# Editing a nanobody against a bleomycin resistance protein

The target was a bleomycin resistance protein from Micromonosporaceae.

Target sequence: MSERSFSPVIPFLRYQDPTAAVDWLVNAFGLERFDVTEVDGEVVHAELSWGNATIQLGGGGPNDSLGMVSPRELPATSGGVYICVGDAADVDKHYQRSVQAGAKLVYELHDTSYGSRDYGVYDLEGHVWSFGSYLPREASA

Starting nanobody (VHH), numbered sequentially: EVQLVESGGGLVQAGESLRLSCAASGSISGAIVAGWYRQPPGKQREGVAAIAHFNDKFYAESVKGRFAISKANAKNTVYLQMNSLRPEDTAVYYCKVTRNGQKYWGQGTQVTVSS

Here is the predicted structure of the unmutated complex.
Amino acid sequence: MSERSFSPVIPFLRYQDPTAAVDWLVNAFGLERFDVTEVDGEVVHAELSWGNATIQLGGGGPNDSLGMVSPRELPATSGGVYICVGDAADVDKHYQRSVQAGAKLVYELHDTSYGSRDYGVYDLEGHVWSFGSYLPREASA
Amino acid sequence: EVQLVESGGGLVQAGESLRLSCAASGSISGAIVAGWYRQPPGKQREGVAAIAHFNDKFYAESVKGRFAISKANAKNTVYLQMNSLRPEDTAVYYCKVTRNGQKYWGQGTQVTVSS
């Protein structure tokens, strides 16, 4: 009857400590546990959701089939995740939540020149996340 | 809907090998994570091995070097090769597959390792 349709675009991230990362991302960003796989009580693969979108994460390192590692092992990263969290008031609430959880700012909460409210942070291991009120829309047919 | 059926369990002596199979009786195209779990007598179910997106493989420390997980996508089957079995490996072994946010579990197969 009512099945959720999920976004076909799924970011995947690597962490040195994916168990801590799941807890932190849920607490700091309000992501929800969608599926979590553990071996020896440690997370080896997880999917966290926001609305109809999911983000995959797991541990990186020498055996990672894609050669990916945590930003803790890198001088810089070239990727990031943006999430539209709702209207401007929702962005302000999300900002307070992230800062109270200890997220380090990449750039401060502000109004963009294109009419969005937006802020950016590092997560616990240095991945870059942006949250805002911007959402692309297609014209109706 | 997907149903998973484990097979290949049984009674063996310590040091012997078994190969578990988990066959899907429905479509599992696009399955992302597959794994083997076990429930020792009187204990909670625990993860043993997983094969994740992009074929990355993970193992519980107690089985590293002895067990190997694999899958044959064309056959909709997940395998667990168990070598150098020990009495503490005695458990009911369960297969799990996650696809599109849905979790599918098998009914389990008993593995008993006598000393």

Every structure and effect described here was computed, not measured.

## Round 1: Lys96Tyr/Asn100Tyr/Gly101Met

Predicted affinity decreased with Lys96Tyr/Asn100Tyr/Gly101Met, and the starting design remained the reference. In CDR3, Lys96 had grazed target Asp35, Val36 and Thr37, Gly101 had brushed target Phe34, and Asn100 had no stable partner. The bulkier loop could not be placed reliably, leaving the responsible edit unknown.

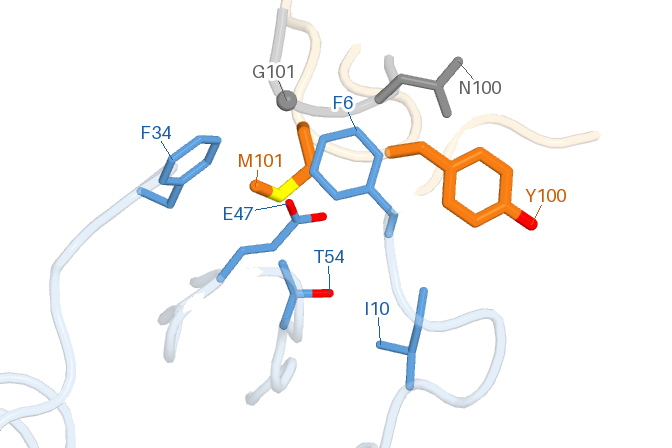
Gly101Met and Asn100Tyr near target Phe6, Phe34 and Thr54, with old side chains gray, new ones orange and target residues blue. Throughout, dashed lines are the polar contacts of just the one model drawn; some don't hold up in repeat predictions, and the text doesn't count them.

## Round 2: Ile32Leu

Ile32Leu left predicted affinity essentially unchanged and was not kept. In CDR1, Ile32 had rested against target His45, whereas leucine found no consistent partner. That hydrophobic contact apparently contributed little.

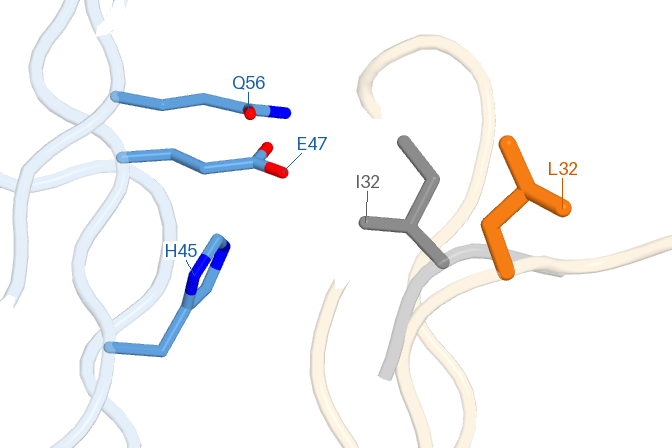
Ile32Leu beside target His45, Glu47 and Gln56.

## Round 3: Asp56Gly/Phe58Pro/Gly101Val

The Asp56Gly/Phe58Pro/Gly101Val variant was predicted to bind more weakly. In the reference's CDR2, Asp56 formed a salt bridge with target Arg14 and hydrogen bonds to target Ser65, while Phe58 packed against target Val44. Glycine and proline remove those side chains and alter backbone flexibility, but with no dependable model, their effects could not be separated from valine's.

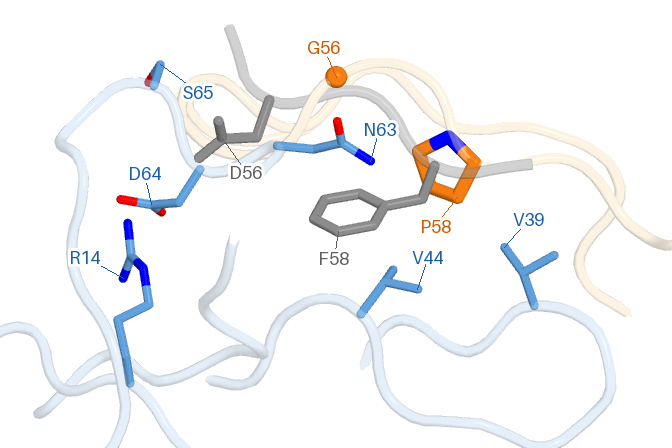
Asp56Gly and Phe58Pro near target Arg14, Val44 and Ser65.

## Round 4: Asp56Lys/Thr98Arg/Gly101Met

Asp56Lys/Thr98Arg/Gly101Met was predicted to destabilize the complex. Asp56 had sat near the like-charged target Asp64. Lysine paired with that residue, but now faced a like charge in target Arg14 and lost the Ser65 hydrogen bonds.

In CDR3, Arg98 replaced threonine's hydrogen bond to target Asp35 with salt bridges to Asp35 and Glu47, while binder Lys103 lost its own bridge to Asp35. Met101 lay against target Phe6 and Phe34. The new contacts apparently did not cover the losses.

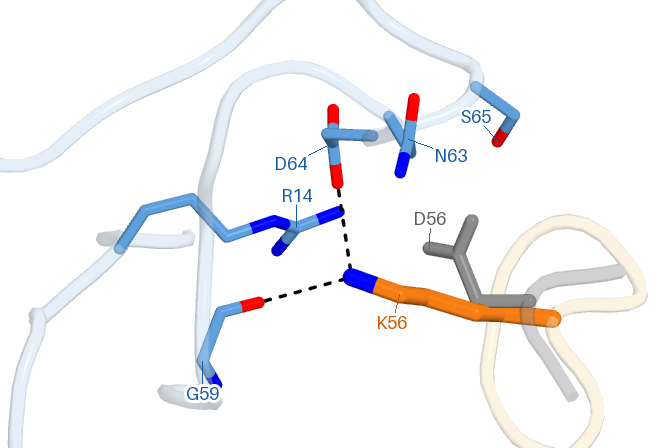
Asp56Lys among target Arg14, Gly59, Asp64 and Ser65.

## Round 5: Phe58Asp

Phe58Asp caused a large decrease in predicted affinity. The ring had covered target Val44, and without it no trustworthy binding mode emerged. A carboxylate is costly to bury against a nonpolar surface, which probably explains the drop.

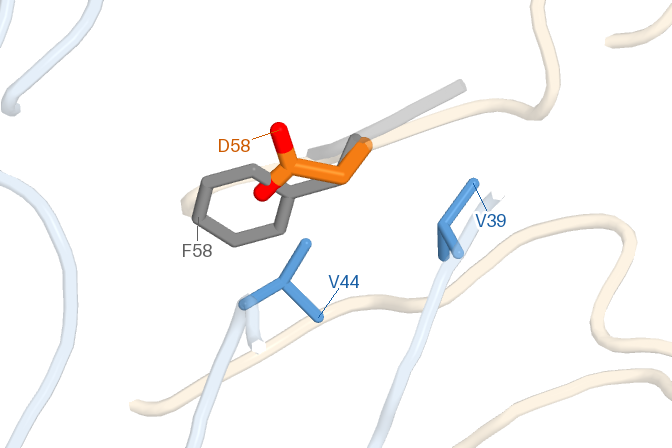
Phe58Asp beside target Val39 and Val44.

## Round 6: Phe58Leu

With Phe58Leu, predicted binding was about as tight as before, and the reference stood. Leucine preserved the packing on target Val44 and also reached Val39 and Glu42, although binder Asp56 and Thr98 lost hydrogen bonds. This patch seemed to need a hydrophobic partner, but not necessarily an aromatic one.

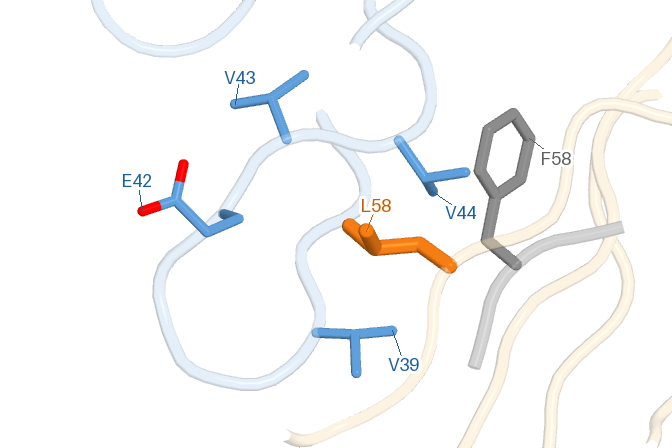
Phe58Leu beside target Val39, Glu42 and Val44.

## Round 7: Ala50Leu/Phe54Ser/Lys103Pro

Ala50Leu/Phe54Ser/Lys103Pro was predicted to bind far more weakly. CDR2's Ala50 had lightly touched target Thr37, Val39 and Val44, Phe54 had packed against target Phe12 and Leu66, and Lys103 had paired with target Asp35. No reliable complex emerged, so crowding, lost packing and the lost charge all remained possible causes.

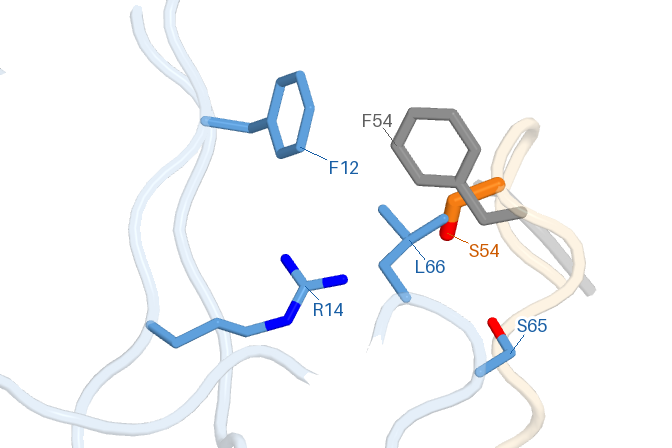
Phe54Ser near target Phe12, Ser65 and Leu66.

## Round 8: Val33Tyr/His53Thr/Phe58Met

Predicted affinity fell sharply with Val33Tyr/His53Thr/Phe58Met. CDR1's Val33 had nestled against target Thr37 and His45, CDR2's His53 had hydrogen-bonded to target Gln56, and Phe58 had covered target Val44. Tyrosine may have been too large for valine's place, but the variant's placement was too uncertain to tell.

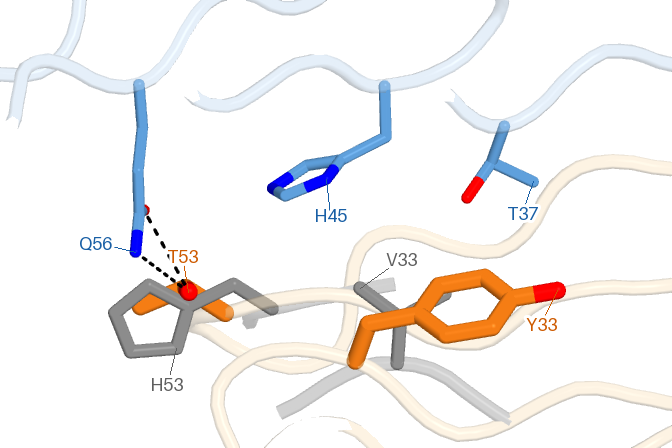
Val33Tyr and His53Thr near target Thr37, His45 and Gln56.

## Round 9: Ile32Ser

Ile32Ser increased predicted affinity and became the reference. Serine traded isoleucine's packing on target His45 for a hydrogen bond to target Glu47, and a small hydroxyl plausibly suits that carboxylate better than a hydrocarbon does.

Elsewhere, binder Ala52 eased away from target His45. Binder Lys103 exchanged its salt bridge with target Asp35 for packing and a backbone hydrogen bond at target Phe34.

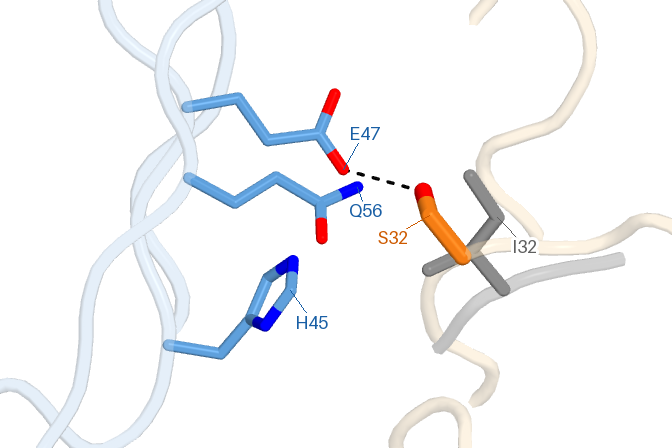
Ile32Ser beside target His45, Glu47 and Gln56.

## Round 10: Phe58Trp/Asn100Ser/Lys103Met

Phe58Trp/Asn100Ser/Lys103Met was predicted to destabilize the complex severely. Tryptophan demands more room than phenylalanine did at target Val44, and methionine lacks the amine that Lys103 could offer the backbone of target Phe34. Asn100 had only skimmed target Phe6. Without a credible model, no single edit could be blamed.

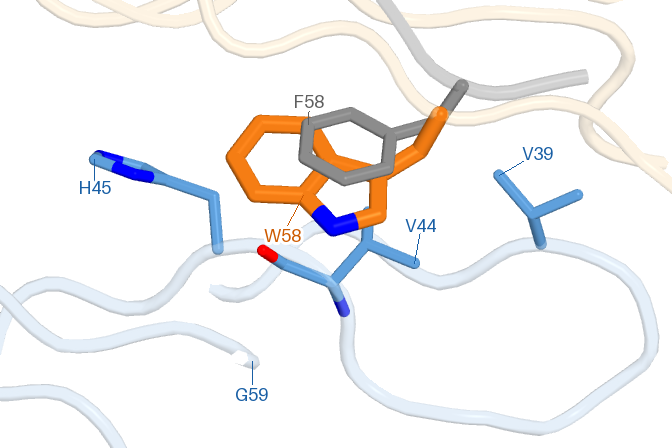
Phe58Trp near target Val39, Val44 and His45.

## Round 11: Val33Thr/Asp56Gly/Phe58Val

Weaker binding was predicted for Val33Thr/Asp56Gly/Phe58Val. Thr33 kept valine's contact with target His45 and added a hydrogen bond to target Thr37, while Val58 packed against target Val39 and Val44. Gly56, however, gave up the links to target Arg14 and Ser65, and the nanobody shifted. Those losses may have outweighed the gain.

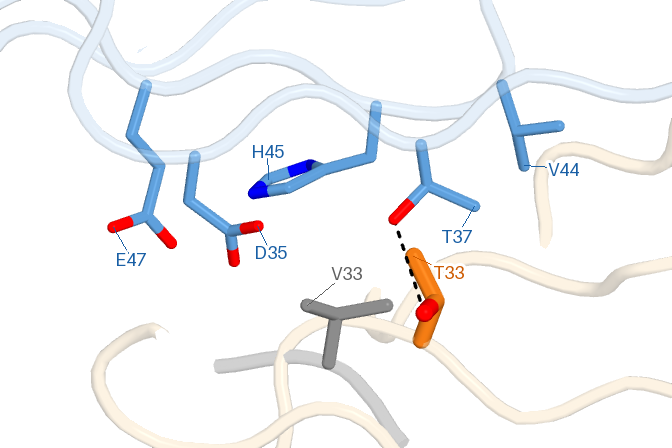
Val33Thr near target Asp35, Thr37 and His45.

## Round 12: Val33His

Val33His alone lowered predicted affinity greatly. Histidine still touched target His45, as valine had, and added hydrogen bonds to target Asp35 and Thr37. Binder Lys103 regained its salt bridge, but it and Thr98 lost packing on target Phe34 and Asp35, respectively. The contacts did not fully explain so large a drop, though the ring may have crowded a site suited to a compact side chain.

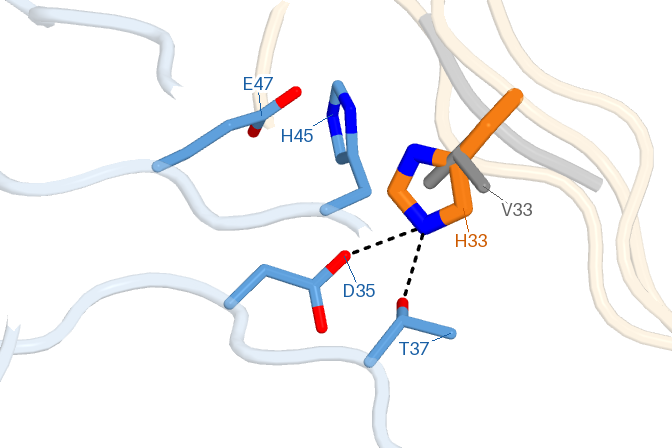
Val33His among target Asp35, Thr37, His45 and Glu47.

## Round 13: Tyr59Ser/Thr98Val/Gly101Arg

Tyr59Ser/Thr98Val/Gly101Arg was predicted to bind more tightly, and all three edits entered the reference. Where glycine had only brushed target Phe34, Arg101 packed against Phe6 and Phe34 and hydrogen-bonded to target Thr54 and the Gly51 backbone. Arginine's long stem and polar tip suit such a mixed surface.

Val98 kept threonine's packing on target Asp35 without its hydrogen bond, and binder Lys96 gained a hydrogen bond to target Thr37. In CDR2, Ser59 stayed as peripheral as tyrosine. Arg101 was a plausible contributor, though it was not tested alone.

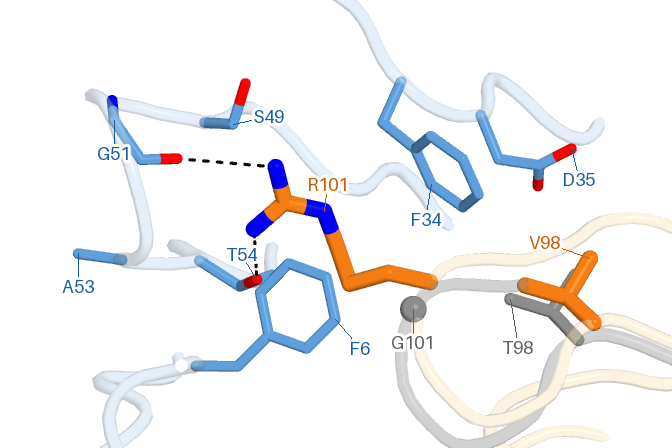
Gly101Arg and Thr98Val near target Phe6, Phe34, Asp35, Gly51 and Thr54.

## Round 14: Ser32Gln

Predicted affinity decreased with Ser32Gln. Glutamine leaned against target Glu47 without reproducing serine's hydrogen bond, and binder Lys96 lost its bond to target Thr37. Polarity alone seemed insufficient, with the longer side chain probably misplacing the donor.

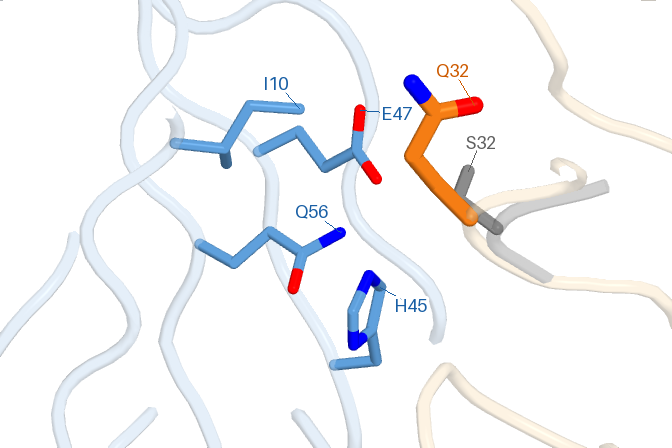
Ser32Gln near target His45, Glu47 and Gln56.

## Round 15: Phe58Met/Lys96Arg/Arg101Leu

The complex was predicted to be less stable with Phe58Met/Lys96Arg/Arg101Leu. Met58 extended the packing from target Val44 to Val39 and Glu42, and Arg96 preserved lysine's salt bridge to target Asp35 and hydrogen bond to Thr37. Leu101 still covered target Phe6 and Phe34 but could not make arginine's hydrogen bonds. That was a likely cost, although binder Asp56 and Val98 also lost contacts.

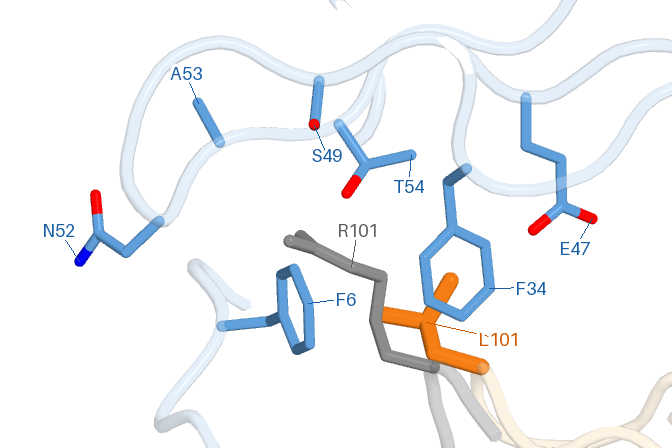
Arg101Leu beside target Phe6, Phe34 and Thr54.

## Round 16: Ser29Ala/Ala52Leu/Phe54Leu

Ser29Ala/Ala52Leu/Phe54Leu was predicted to stabilize the complex and was carried forward. In CDR2, Leu52 packed against target His45, which alanine had scarcely reached. Leu54 gave up phenylalanine's contact with target Phe12 and the backbone hydrogen bond to Ser65, but packed against Ser65 and Leu66. Binder Asp56 also gained packing on target Ser65.

Position 29 in CDR1 had no stable partner before or after. A snugger CDR2 was therefore the likely explanation, though no edit was isolated.

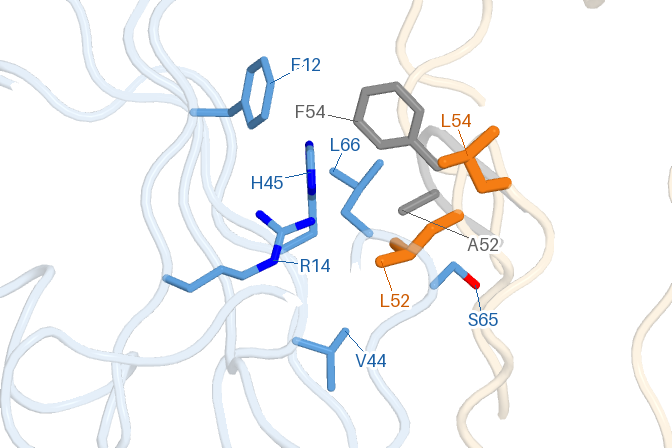
Phe54Leu and Ala52Leu near target Phe12, His45, Ser65 and Leu66.

## Round 17: Val33Thr/Ala50Tyr/Lys96Leu

Much weaker binding was predicted for Val33Thr/Ala50Tyr/Lys96Leu. Leucine could not replace Lys96's polar links to target Asp35 and Thr37, and tyrosine added bulk where Ala50 lay near target Thr37, Val39 and Val44. Threonine resembles the valine that had packed against target Thr37 and His45. No convincing complex was obtained to separate these effects.

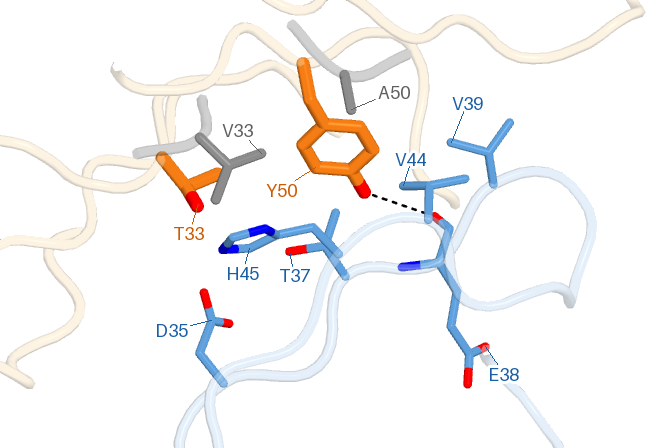
Ala50Tyr and Val33Thr near target Thr37, Val39, Val44 and His45.

## The final design

The round 16 design was the best overall, predicted to bind far more tightly than the start, with a confidently modelled interface. It carried Ser29Ala/Ile32Ser/Ala52Leu/Phe54Leu/Tyr59Ser/Thr98Val/Gly101Arg.

Final sequence: EVQLVESGGGLVQAGESLRLSCAASGSIAGASVAGWYRQPPGKQREGVAAILHLNDKFSAESVKGRFAISKANAKNTVYLQMNSLRPEDTAVYYCKVVRNRQKYWGQGTQVTVSS

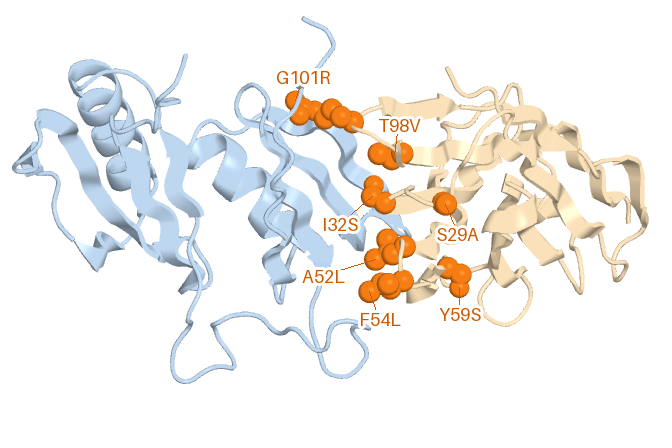
The final complex, with the target pale blue, the nanobody pale orange and the changed side chains as orange spheres.

## What this target wants

The predictions favored a small hydrogen-bond donor at binder position 32 for target Glu47, compact Val33 against target Thr37 and His45, and phenylalanine or leucine at 58 over target Val44. Single edits supported these preferences.

Combined edits and modelled contacts favored Leu52 against target His45, Leu54 against target Leu66, and Asp56 hydrogen-bonded to target Ser65. In CDR3, they favored Lys96 and Val98 at target Asp35, Lys103 along target Phe34, and Arg101 both covering target Phe6 and Phe34 and donating hydrogen bonds. Framework Glu61 also reached the backbone of target Asp40.

The predictions argued against aspartate at binder position 58, histidine at 33 and glutamine at 32. Bulk at 50 and removal of Asp56 or Lys96 also looked unfavorable, though only in combinations. Extra polar contacts did not reliably raise predicted affinity, and they seemed to help most when the side chain also fitted its space.